# Mutating a minibinder against an isochorismatase-like protein

The target is an isochorismatase-like domain-containing protein from Bacillota, and the sequence used may be just one domain of it.

Target sequence: MKIENSIFLLLDMQERLVPAMYEKEKLEKSTEILLKGMNELSIPVIYTEQYPKGLGNTIDSLKKELKDAKYFSKVEFSAFDTIKEEILKLKDKSRDCVIVSGAETHICVYQTIRALIENGFKVYVPFETVGSRSRCNIENGLSLIRELGASVTNVETILFDLIKTSKHESFKAISTLIK

Starting design, a 67-residue minibinder: GSPYDTPESRADRAAVEKRDPAGFDLLRDAVREILGSGDEDRAAALINLLAYFLGLSPRTIRSFADA

Backbone model:
């Protein structure tokens, strides 16, 4: 994957959902690191909220990094139809690789990834950046996601795969995020 | 009251208010708006969505209109 063909999609990391997630502190921190990396590399960011009137807005630690991101709210579990116009516009500009993070792994994340793959996107999922209320649902959700043909990766692997070399202008910033 | 305002749903609402007062207010206002819309199919769908993601029964969610 390359910086110039990537999109970052962040799903439903909301105030009334994240506190119930298995290992929520690791989920929040890993996602913050990845999002800062996406902004460092100028990768376009789309983020969604599931019915924010009832479930609250995106958590403050991530919201600070989303000022320039494209925002959508939804009541559908899959985000695809909600974001379709925007993500297809990016695909028309040769951005067909989508990095997906958020909650819940086995519901909104899974159904969104299925729709992305059906619509010709290559999908990458850093496992630290997806969550569900139970470990079993995270593990089974990731298994289903692999079966769909998505690449399950991790934050360090994907960031280094994007920059390719320690000579990249962002190498110091990226390596500092990881440490 | 309503058929949803029971000793059980009052206990559930009290627990939410204690652990998350801002979340309590948010949920009360959302449920009142949902039930006031007049679209019962949409209301049922949103009540069930909230019940699932918040880990409460649909009866308890509806009872927030009585809070």
């Amino acid at each position: 994957m390359k910086i110039e063909n990537s999109i970052f999609l962040l799903l439903d990391m909301q105030e009334r959902l994240v506190p119930a997630m298995y290992e929520k502190e690791k989920l929040e921190k890993s996602t913050e690191i990845l999002l800062k990396g996406m902004n460092e590399l100028s990768i376009p960011v789309i983020y969604t909220e599931q019915y924010p009137k009832g479930l609250g807005n995106t958590i403050d630690s991530l919201k600070k990094e989303l000022k320039d991101a494209k925002y959508f709210s939804k009541v559908e579990f899959s985000a695809f139809d909600t974001i379709k116009e925007e993500i297809l516009k990016l695909k028309d500009k040769s951005r067909d690789c989508v990095i997906v993070s958020g909650a819940e792994t086995h519901i909104c994340v899974y159904q969104t990834i299925r729709a992305l793959i059906e619509n010709g996107f290559k999908v990458y999922v850093p496992f630290e950046t997806v969550g569900s209320r139970s470990r079993c649902n995270i593990e089974n959700g990731l298994s289903l996601i692999r079966e769909l043909g998505a690449s399950v990766t991790n934050v360090e692997t994907i960031l280094f795969d994007l920059i390719k070399t320690s000579k990249h202008e962002s190498f110091k910033a990226i390596s500092t995020l990881i440490k | 009251g309503s058929p949803y305002d029971t000793p059980e749903s009052r206990a559930d609402r009290a627990a939410v208010e204690k652990r998350d007062p801002a979340g309590f207010d948010l949920l009360r206002d959302a449920v009142r708006e949902i039930l006031g819309s007049g679209d019962e199919d949409r209301a049922a769908a949103l009540i069930n969505l909230l019940a699932y993601f918040l880990g409460l029964s649909p009866r308890t969610i509806r009872s927030f209109a009585d809070a």

The binder meets the target mainly through its second and third helices. From helix 2, Leu26 lies against target Lys53 and Gly54, Glu33 forms a salt bridge with Lys53, and Ile34 touches target Tyr51. Helix 3 adds Leu46, Leu49 and Leu50 around that tyrosine. Further along, binder Tyr52 meets target Ile107 and Arg133, Phe53 sits among target Leu17, Gln50, Leu55 and Phe77, and Leu54 rests on target Leu55. In a binder loop, Asp20 pairs with target Arg16.

All structures and changes in binding described here are computed, and none has been measured. Each design is made from, and compared with, the best one so far, called the working design.

Design 1. D20W, L46V and L49W go in together. Binder Asp20 has the salt bridge to target Arg16, while both leucines touch target Tyr51 and Leu49 also reaches Val75. The combination is predicted to weaken binding greatly, and it is discarded. No reliable binding pose emerges, so the new contacts are unknown. A lost charge pair and crowding by the tryptophans are both possible causes.

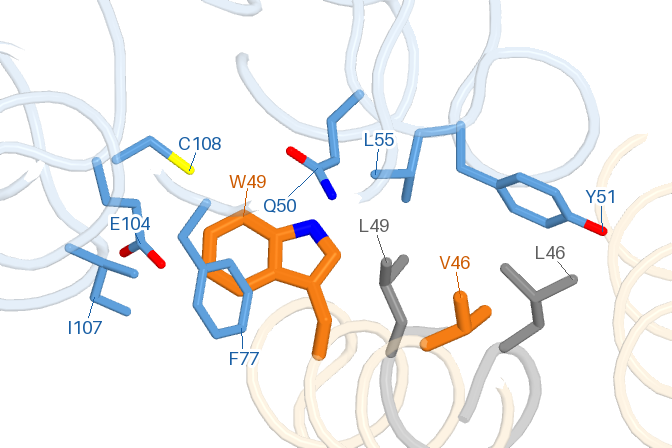
L49W and L46V near target Tyr51, Phe77 and Ile107, with old side chains in gray, new ones in orange and target residues in blue. Dashes in these pictures mark polar contacts in a single prediction; the text goes by what most predictions agree on, which may be fewer bonds.

Design 2. D20W now appears alone, replacing the aspartate that pairs with target Arg16. Predicted binding weakens sharply, so the starting design stays. The binder again cannot be placed with confidence, and this mutation is enough to cause that. Tryptophan is bulky and uncharged, and probably a poor substitute for a carboxylate facing a positive arginine.

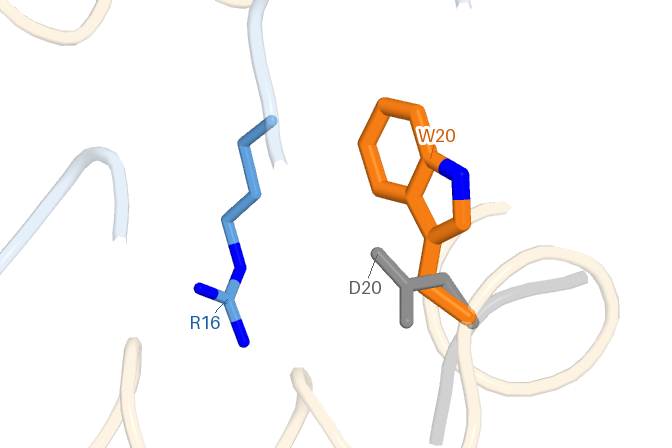
D20W beside target Arg16.

Design 3. D20Y changes the same partner of target Arg16, and L26R replaces the leucine lying on target Lys53 and Gly54. The pair is predicted to weaken binding and is dropped. With no dependable pose, the explanation is a guess: removing a negative charge and adding a positive one may be unfavorable beside an arginine and a lysine.

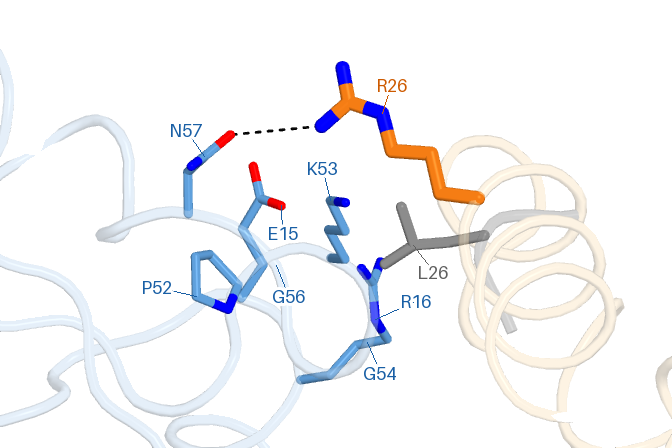
L26R near target Arg16, Lys53 and Gly54.

Design 4. I34L swaps the helix 2 isoleucine that touches target Tyr51 for its isomer. This is predicted to strengthen binding, and it becomes the working design. Leu34 touches the same tyrosine, so the contacts alone do not explain the gain. Leucine branches one carbon further from the backbone, which generally suits a helix and may also fit the ring better.

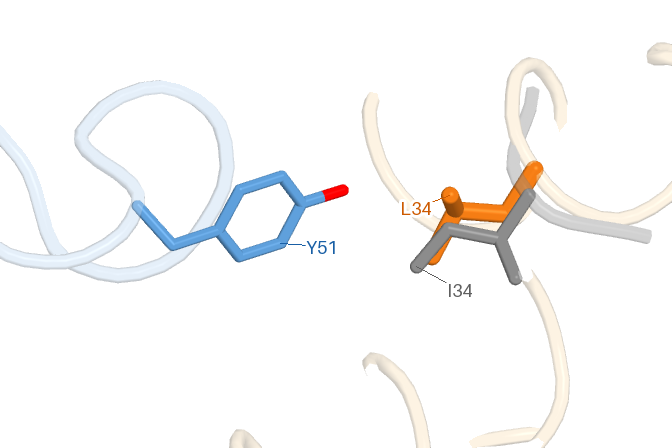
I34L beside target Tyr51.

Design 5. Y52F removes the hydroxyl from a binder tyrosine that lies against target Ile107 and Arg133 and hydrogen bonds to the latter. L54Y enlarges a neighbor of target Leu55. Predicted binding is essentially unchanged, and neither mutation is kept. Phe52 retains Ile107 and a backbone hydrogen bond to Arg133, but loses its other contacts with that arginine. Tyr54 keeps Leu55, reaches target Arg16 and bonds to the backbone of target Gly54, while binder Leu26 slips off Lys53. The gains and losses may simply cancel.

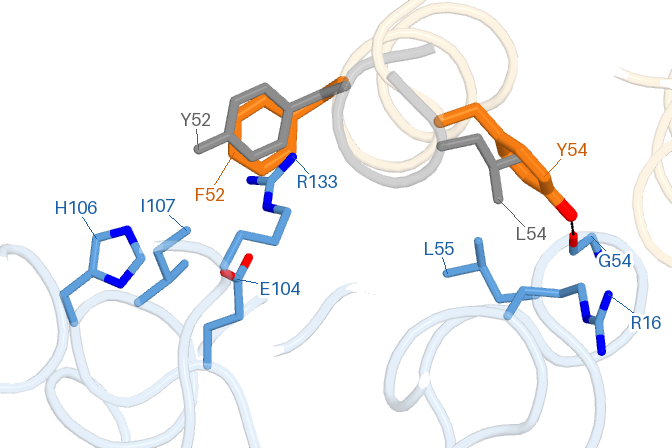
Y52F and L54Y among target Arg16, Gly54, Leu55, Ile107 and Arg133.

Design 6. L34H puts histidine in place of the leucine resting on target Tyr51. Binding is expected to weaken severely, so Leu34 stays. The modelled complex has no trustworthy arrangement. Considering isoleucine, leucine and histidine together, this position seems to prefer an aliphatic side chain to a polar ring, which is costlier to remove from water.

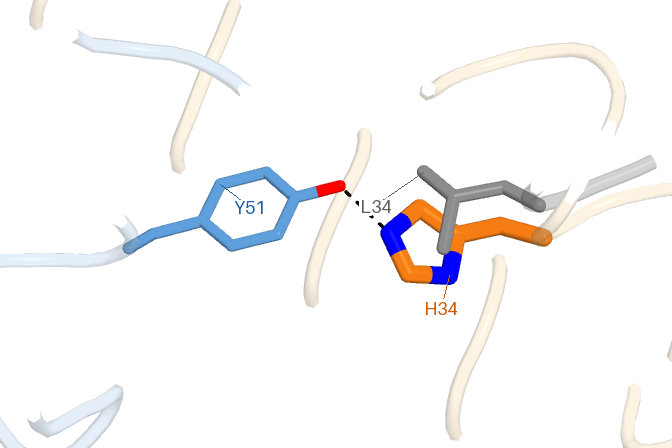
L34H beside target Tyr51.

Design 7. The mutations are D20A, L26F and L50M. Binder Asp20 pairs with target Arg16, Leu26 covers target Lys53 and Gly54, and Leu50 spans target Tyr51, Gly54 and Leu55. Together they are predicted to weaken binding by a large margin, and none is carried forward. The pose is too uncertain to show new contacts. Losing the salt bridge is a plausible cause, though either leucine replacement could contribute.

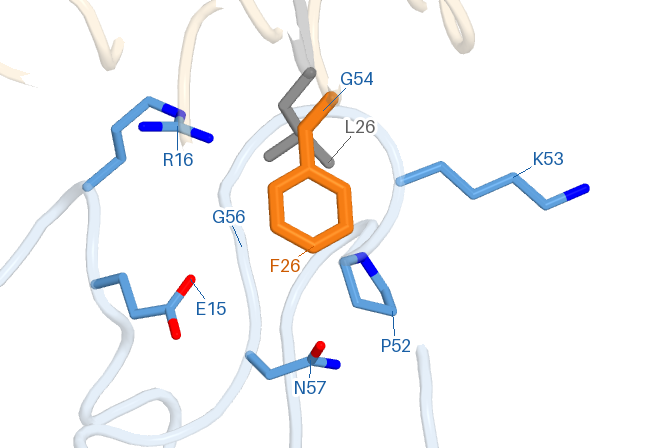
L26F near target Arg16, Lys53 and Gly54.

Design 8. L26Q makes the leucine on target Lys53 and Gly54 polar, and L49M changes one that now touches target Gln50 and Tyr51. Predicted binding strengthens, and both mutations join I34L in the working design. Gln26 hydrogen bonds to target Arg16, and Met49 lies on Tyr51. Elsewhere, binder Ala30 comes into contact with target Lys53, and binder Leu54 with Arg16. The new hydrogen bond, methionine's flexibility or a small resettling of the helices could each help, and their effects cannot be separated.

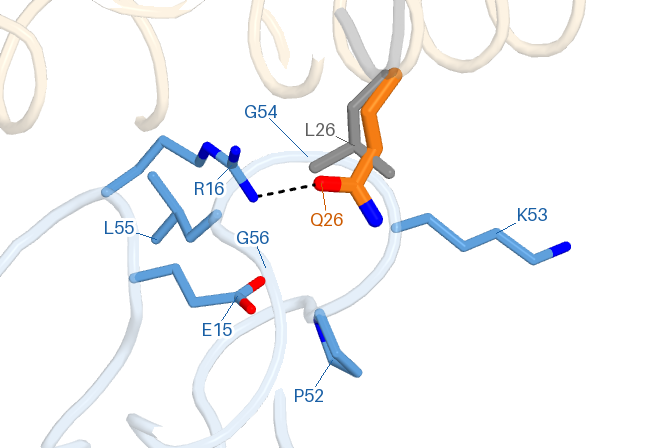
L26Q near target Arg16, Lys53 and Gly54.

Design 9. This design combines G23E, L50E and G55M. Binder Gly23 and Gly55 only graze target Arg16 and Arg133, respectively, whereas Leu50 nestles against target Tyr51, Gly54 and Leu55. The prediction is much weaker binding, and the set is rejected. No credible pose is found. Burying a charge at position 50 is a likely cost, although replacing the glycines may also strain the binder's backbone.

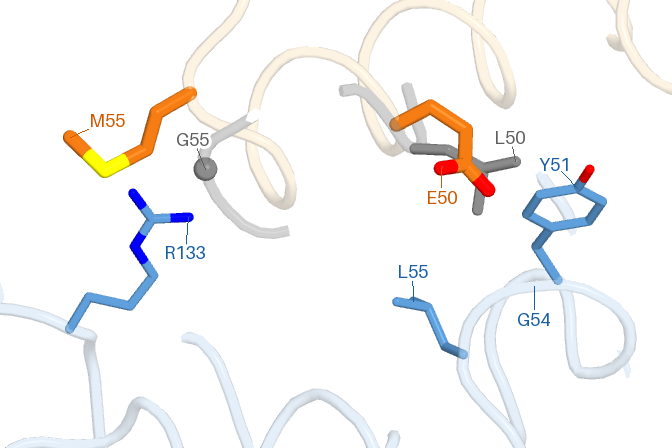
L50E and G55M with target Tyr51, Gly54, Leu55 and Arg133.

Design 10. L46M, Y52G and L54F all fall in helix 3. At this stage Leu46 touches target Tyr51 and Val75, Tyr52 touches target Ile107 and Arg133, and Leu54 touches target Arg16 and Leu55. Computed binding weakens drastically, leaving the working design as it was. The binder's placement is unresolved. Glycine removes an entire aromatic side chain and tends to destabilize helices, which makes Y52G a suspect, but it is not tested alone.

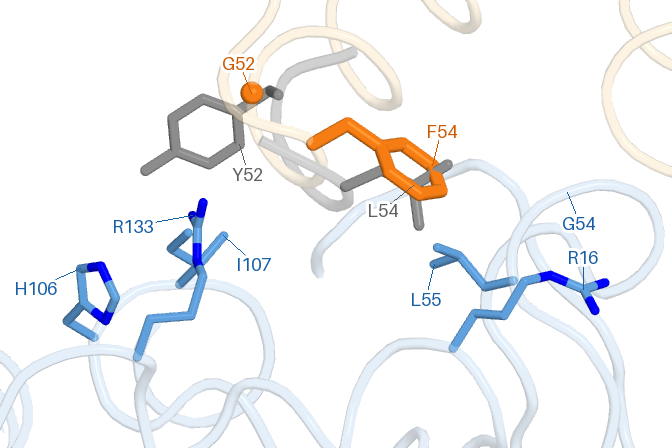
Y52G and L54F with target Arg16, Leu55, Ile107 and Arg133.

Design 11. D20Q neutralizes the partner of target Arg16. F53M replaces a ring that now contacts target Leu17, Leu55, Phe77 and Ile107, in a residue with a backbone hydrogen bond to Arg133. The two are predicted to weaken binding substantially and are set aside. Gln20 touches Arg16 and bonds to the backbone of target Glu15, but the salt bridge is gone. Met53 holds on to only Leu17 and Leu55. Both the missing charge and a less well filled hydrophobic patch could matter.

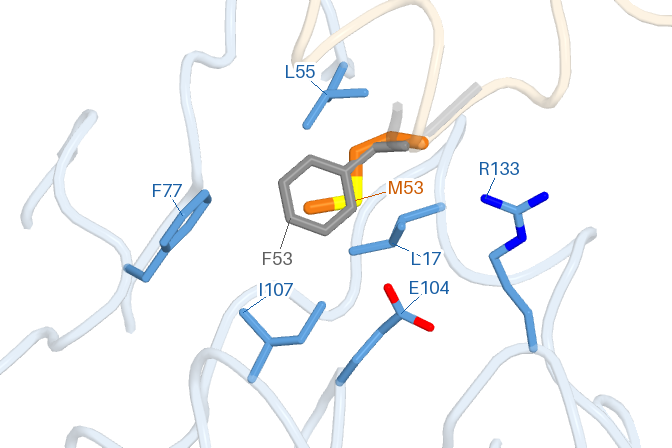
F53M among target Leu17, Leu55, Phe77 and Ile107.

Design 12. Y4D alters a loop residue near the binder's N-terminus that has no consistent contact with the target. Predicted binding stays about level, and the mutation is not adopted here. Asp4 makes no lasting contact either, which probably explains the indifference.

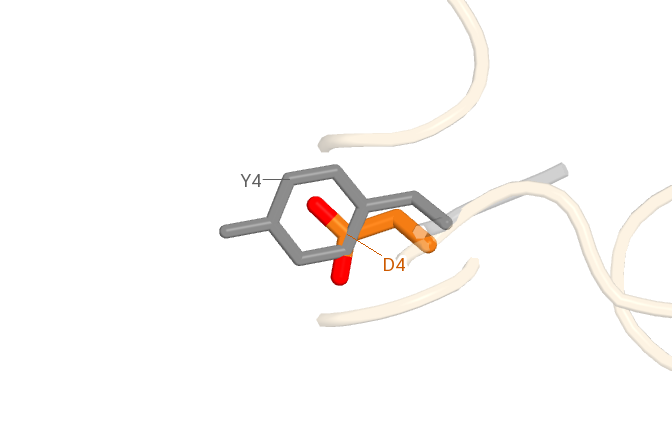
Y4D, with no target residue near enough to show.

Design 13. L46A shortens the leucine that meets target Tyr51 and Val75. This single mutation is predicted to weaken binding greatly, so Leu46 remains. Ala46 no longer keeps contact with the target, and a new contact between binder Phe53 and target Glu104 does not make up for it. Position 46 appears to need enough hydrophobic length to reach across the interface.

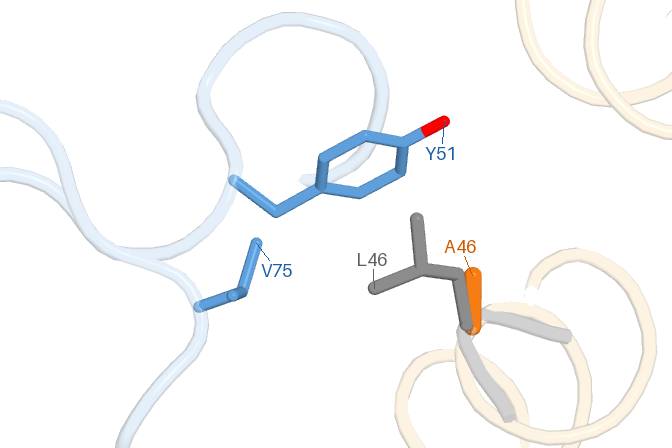
L46A beside target Tyr51 and Val75.

Design 14. L34I restores the original residue against target Tyr51, and L50I changes the leucine spanning target Tyr51, Gly54 and Leu55. Modelled binding weakens, and both leucines are retained. Each isoleucine still touches Tyr51, but Ile50 loses Gly54 and Leu55, and binder Leu46 loses target Val75. The result agrees with design 4, and branching near the backbone may also limit reach at position 50.

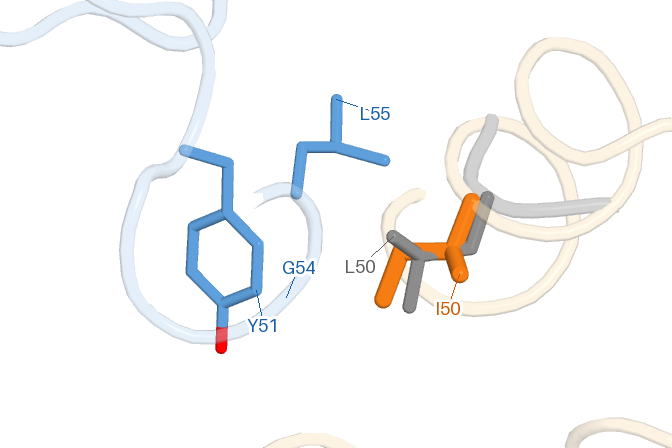
L50I with target Tyr51, Gly54 and Leu55.

Design 15. Y4D returns alongside D41E and G55D. Binder Tyr4 and Asp41 have no persistent target contacts, and Gly55 just brushes target Arg133. The trio is predicted to strengthen binding, and all three enter the working design. The contacts offer no explanation, since Asp4 and Glu41 remain unengaged and Asp55 still only brushes Arg133. Y4D alone made little difference, which points toward the other mutations or the combination. Longer-range attraction between Asp55 and the arginine is one possibility.

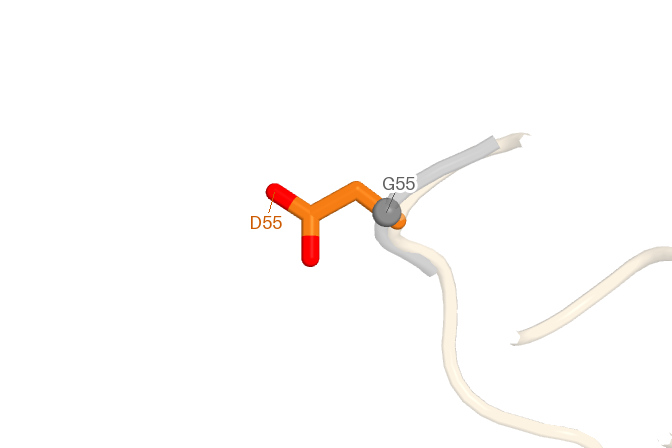
G55D, with no target residue close enough to draw.

Design 16. G23Y adds a ring where glycine skims target Arg16, and E33S shortens the glutamate that forms a salt bridge with target Lys53. A large weakening of binding is predicted, and neither is kept. Tyr23 lies on Arg16 and bonds to the backbone of target Gly54, while Ser33 loses touch with the target. Binder Gln26 trades its Arg16 bond for the backbone of target Pro52 and Lys53, and binder Phe53 loses its backbone bond to Arg133. The added contacts apparently do not repay those lost.

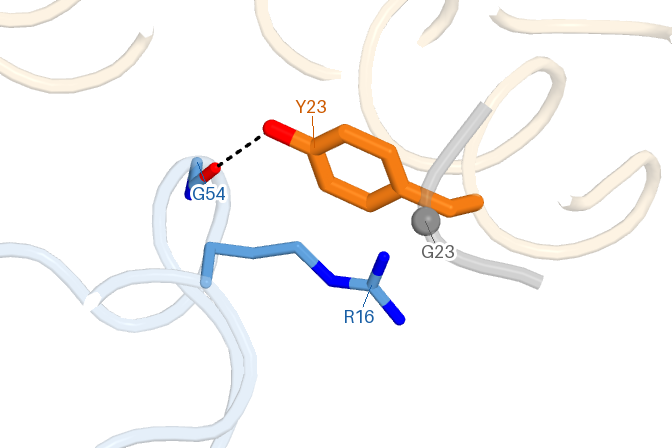
G23Y beside target Arg16 and Gly54.

Design 17. E33Q removes the charge facing target Lys53, and M49I replaces the methionine lying on target Gln50 and Tyr51. Binding is predicted to weaken sharply, so the working design stands. Gln33 makes only glancing contact with Lys53, and Ile49 touches target Val75 in place of Gln50 and Tyr51. As in design 16, the lost salt bridge may be responsible, but so may the shifted packing.

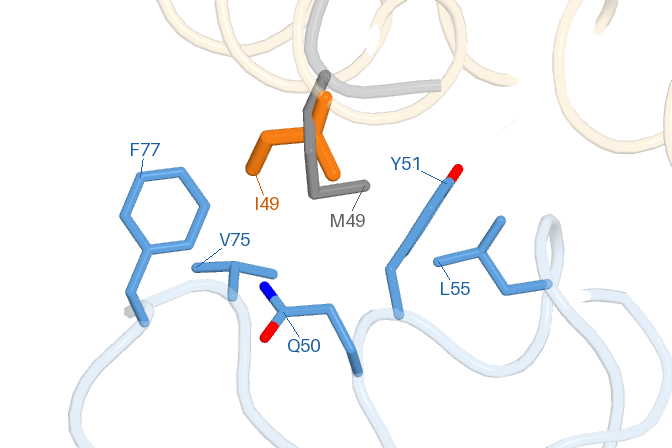
M49I near target Gln50, Tyr51 and Val75.

The best overall is design 15, which carries Y4D, L26Q, I34L, D41E, L49M and G55D. It is predicted to bind far more strongly than the starting design, with a confidently modelled interface.

Final sequence: GSPDDTPESRADRAAVEKRDPAGFDQLRDAVRELLGSGDEERAAALINMLAYFLDLSPRTIRSFADA

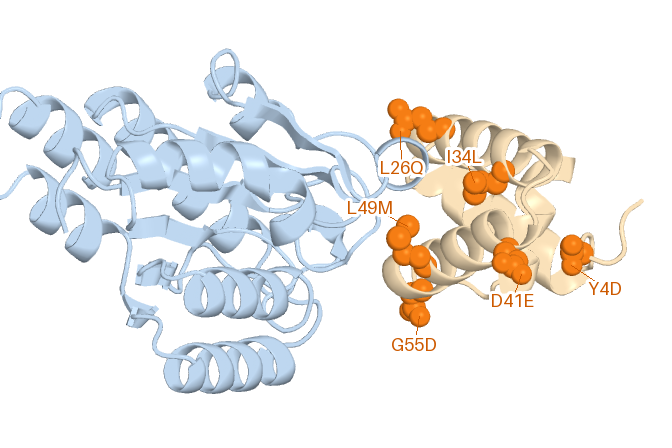
The whole final complex, with the target in pale blue, the binder in pale orange and side chains that differ from the start as orange spheres.

For this target, the predictions favor a hydrophobic center built around its Tyr51, using binder Leu34, Leu46, Met49 and Leu50. The clearest evidence is at position 34, where leucine beats isoleucine and histidine, and at 46, where alanine seems too short. Beside this cluster, the favored design keeps aromatic rings, with Phe53 against target Leu17, Leu55, Phe77 and Ile107, and Tyr52 against target Ile107 and Arg133.

Around that center, the predictions favor acidic or polar partners for the target's positive residues: binder Asp20 and Gln26 for Arg16, Glu33 for Lys53, and perhaps Asp55 near Arg133. Every design that gives up the charge at 20 or 33 is predicted to bind more weakly, though only D20W is tested alone. Glutamate at 50, isoleucine at 49 or 50, and loss of the ring at 52 or 53 also look worth avoiding, with the caution that each appears only alongside other mutations.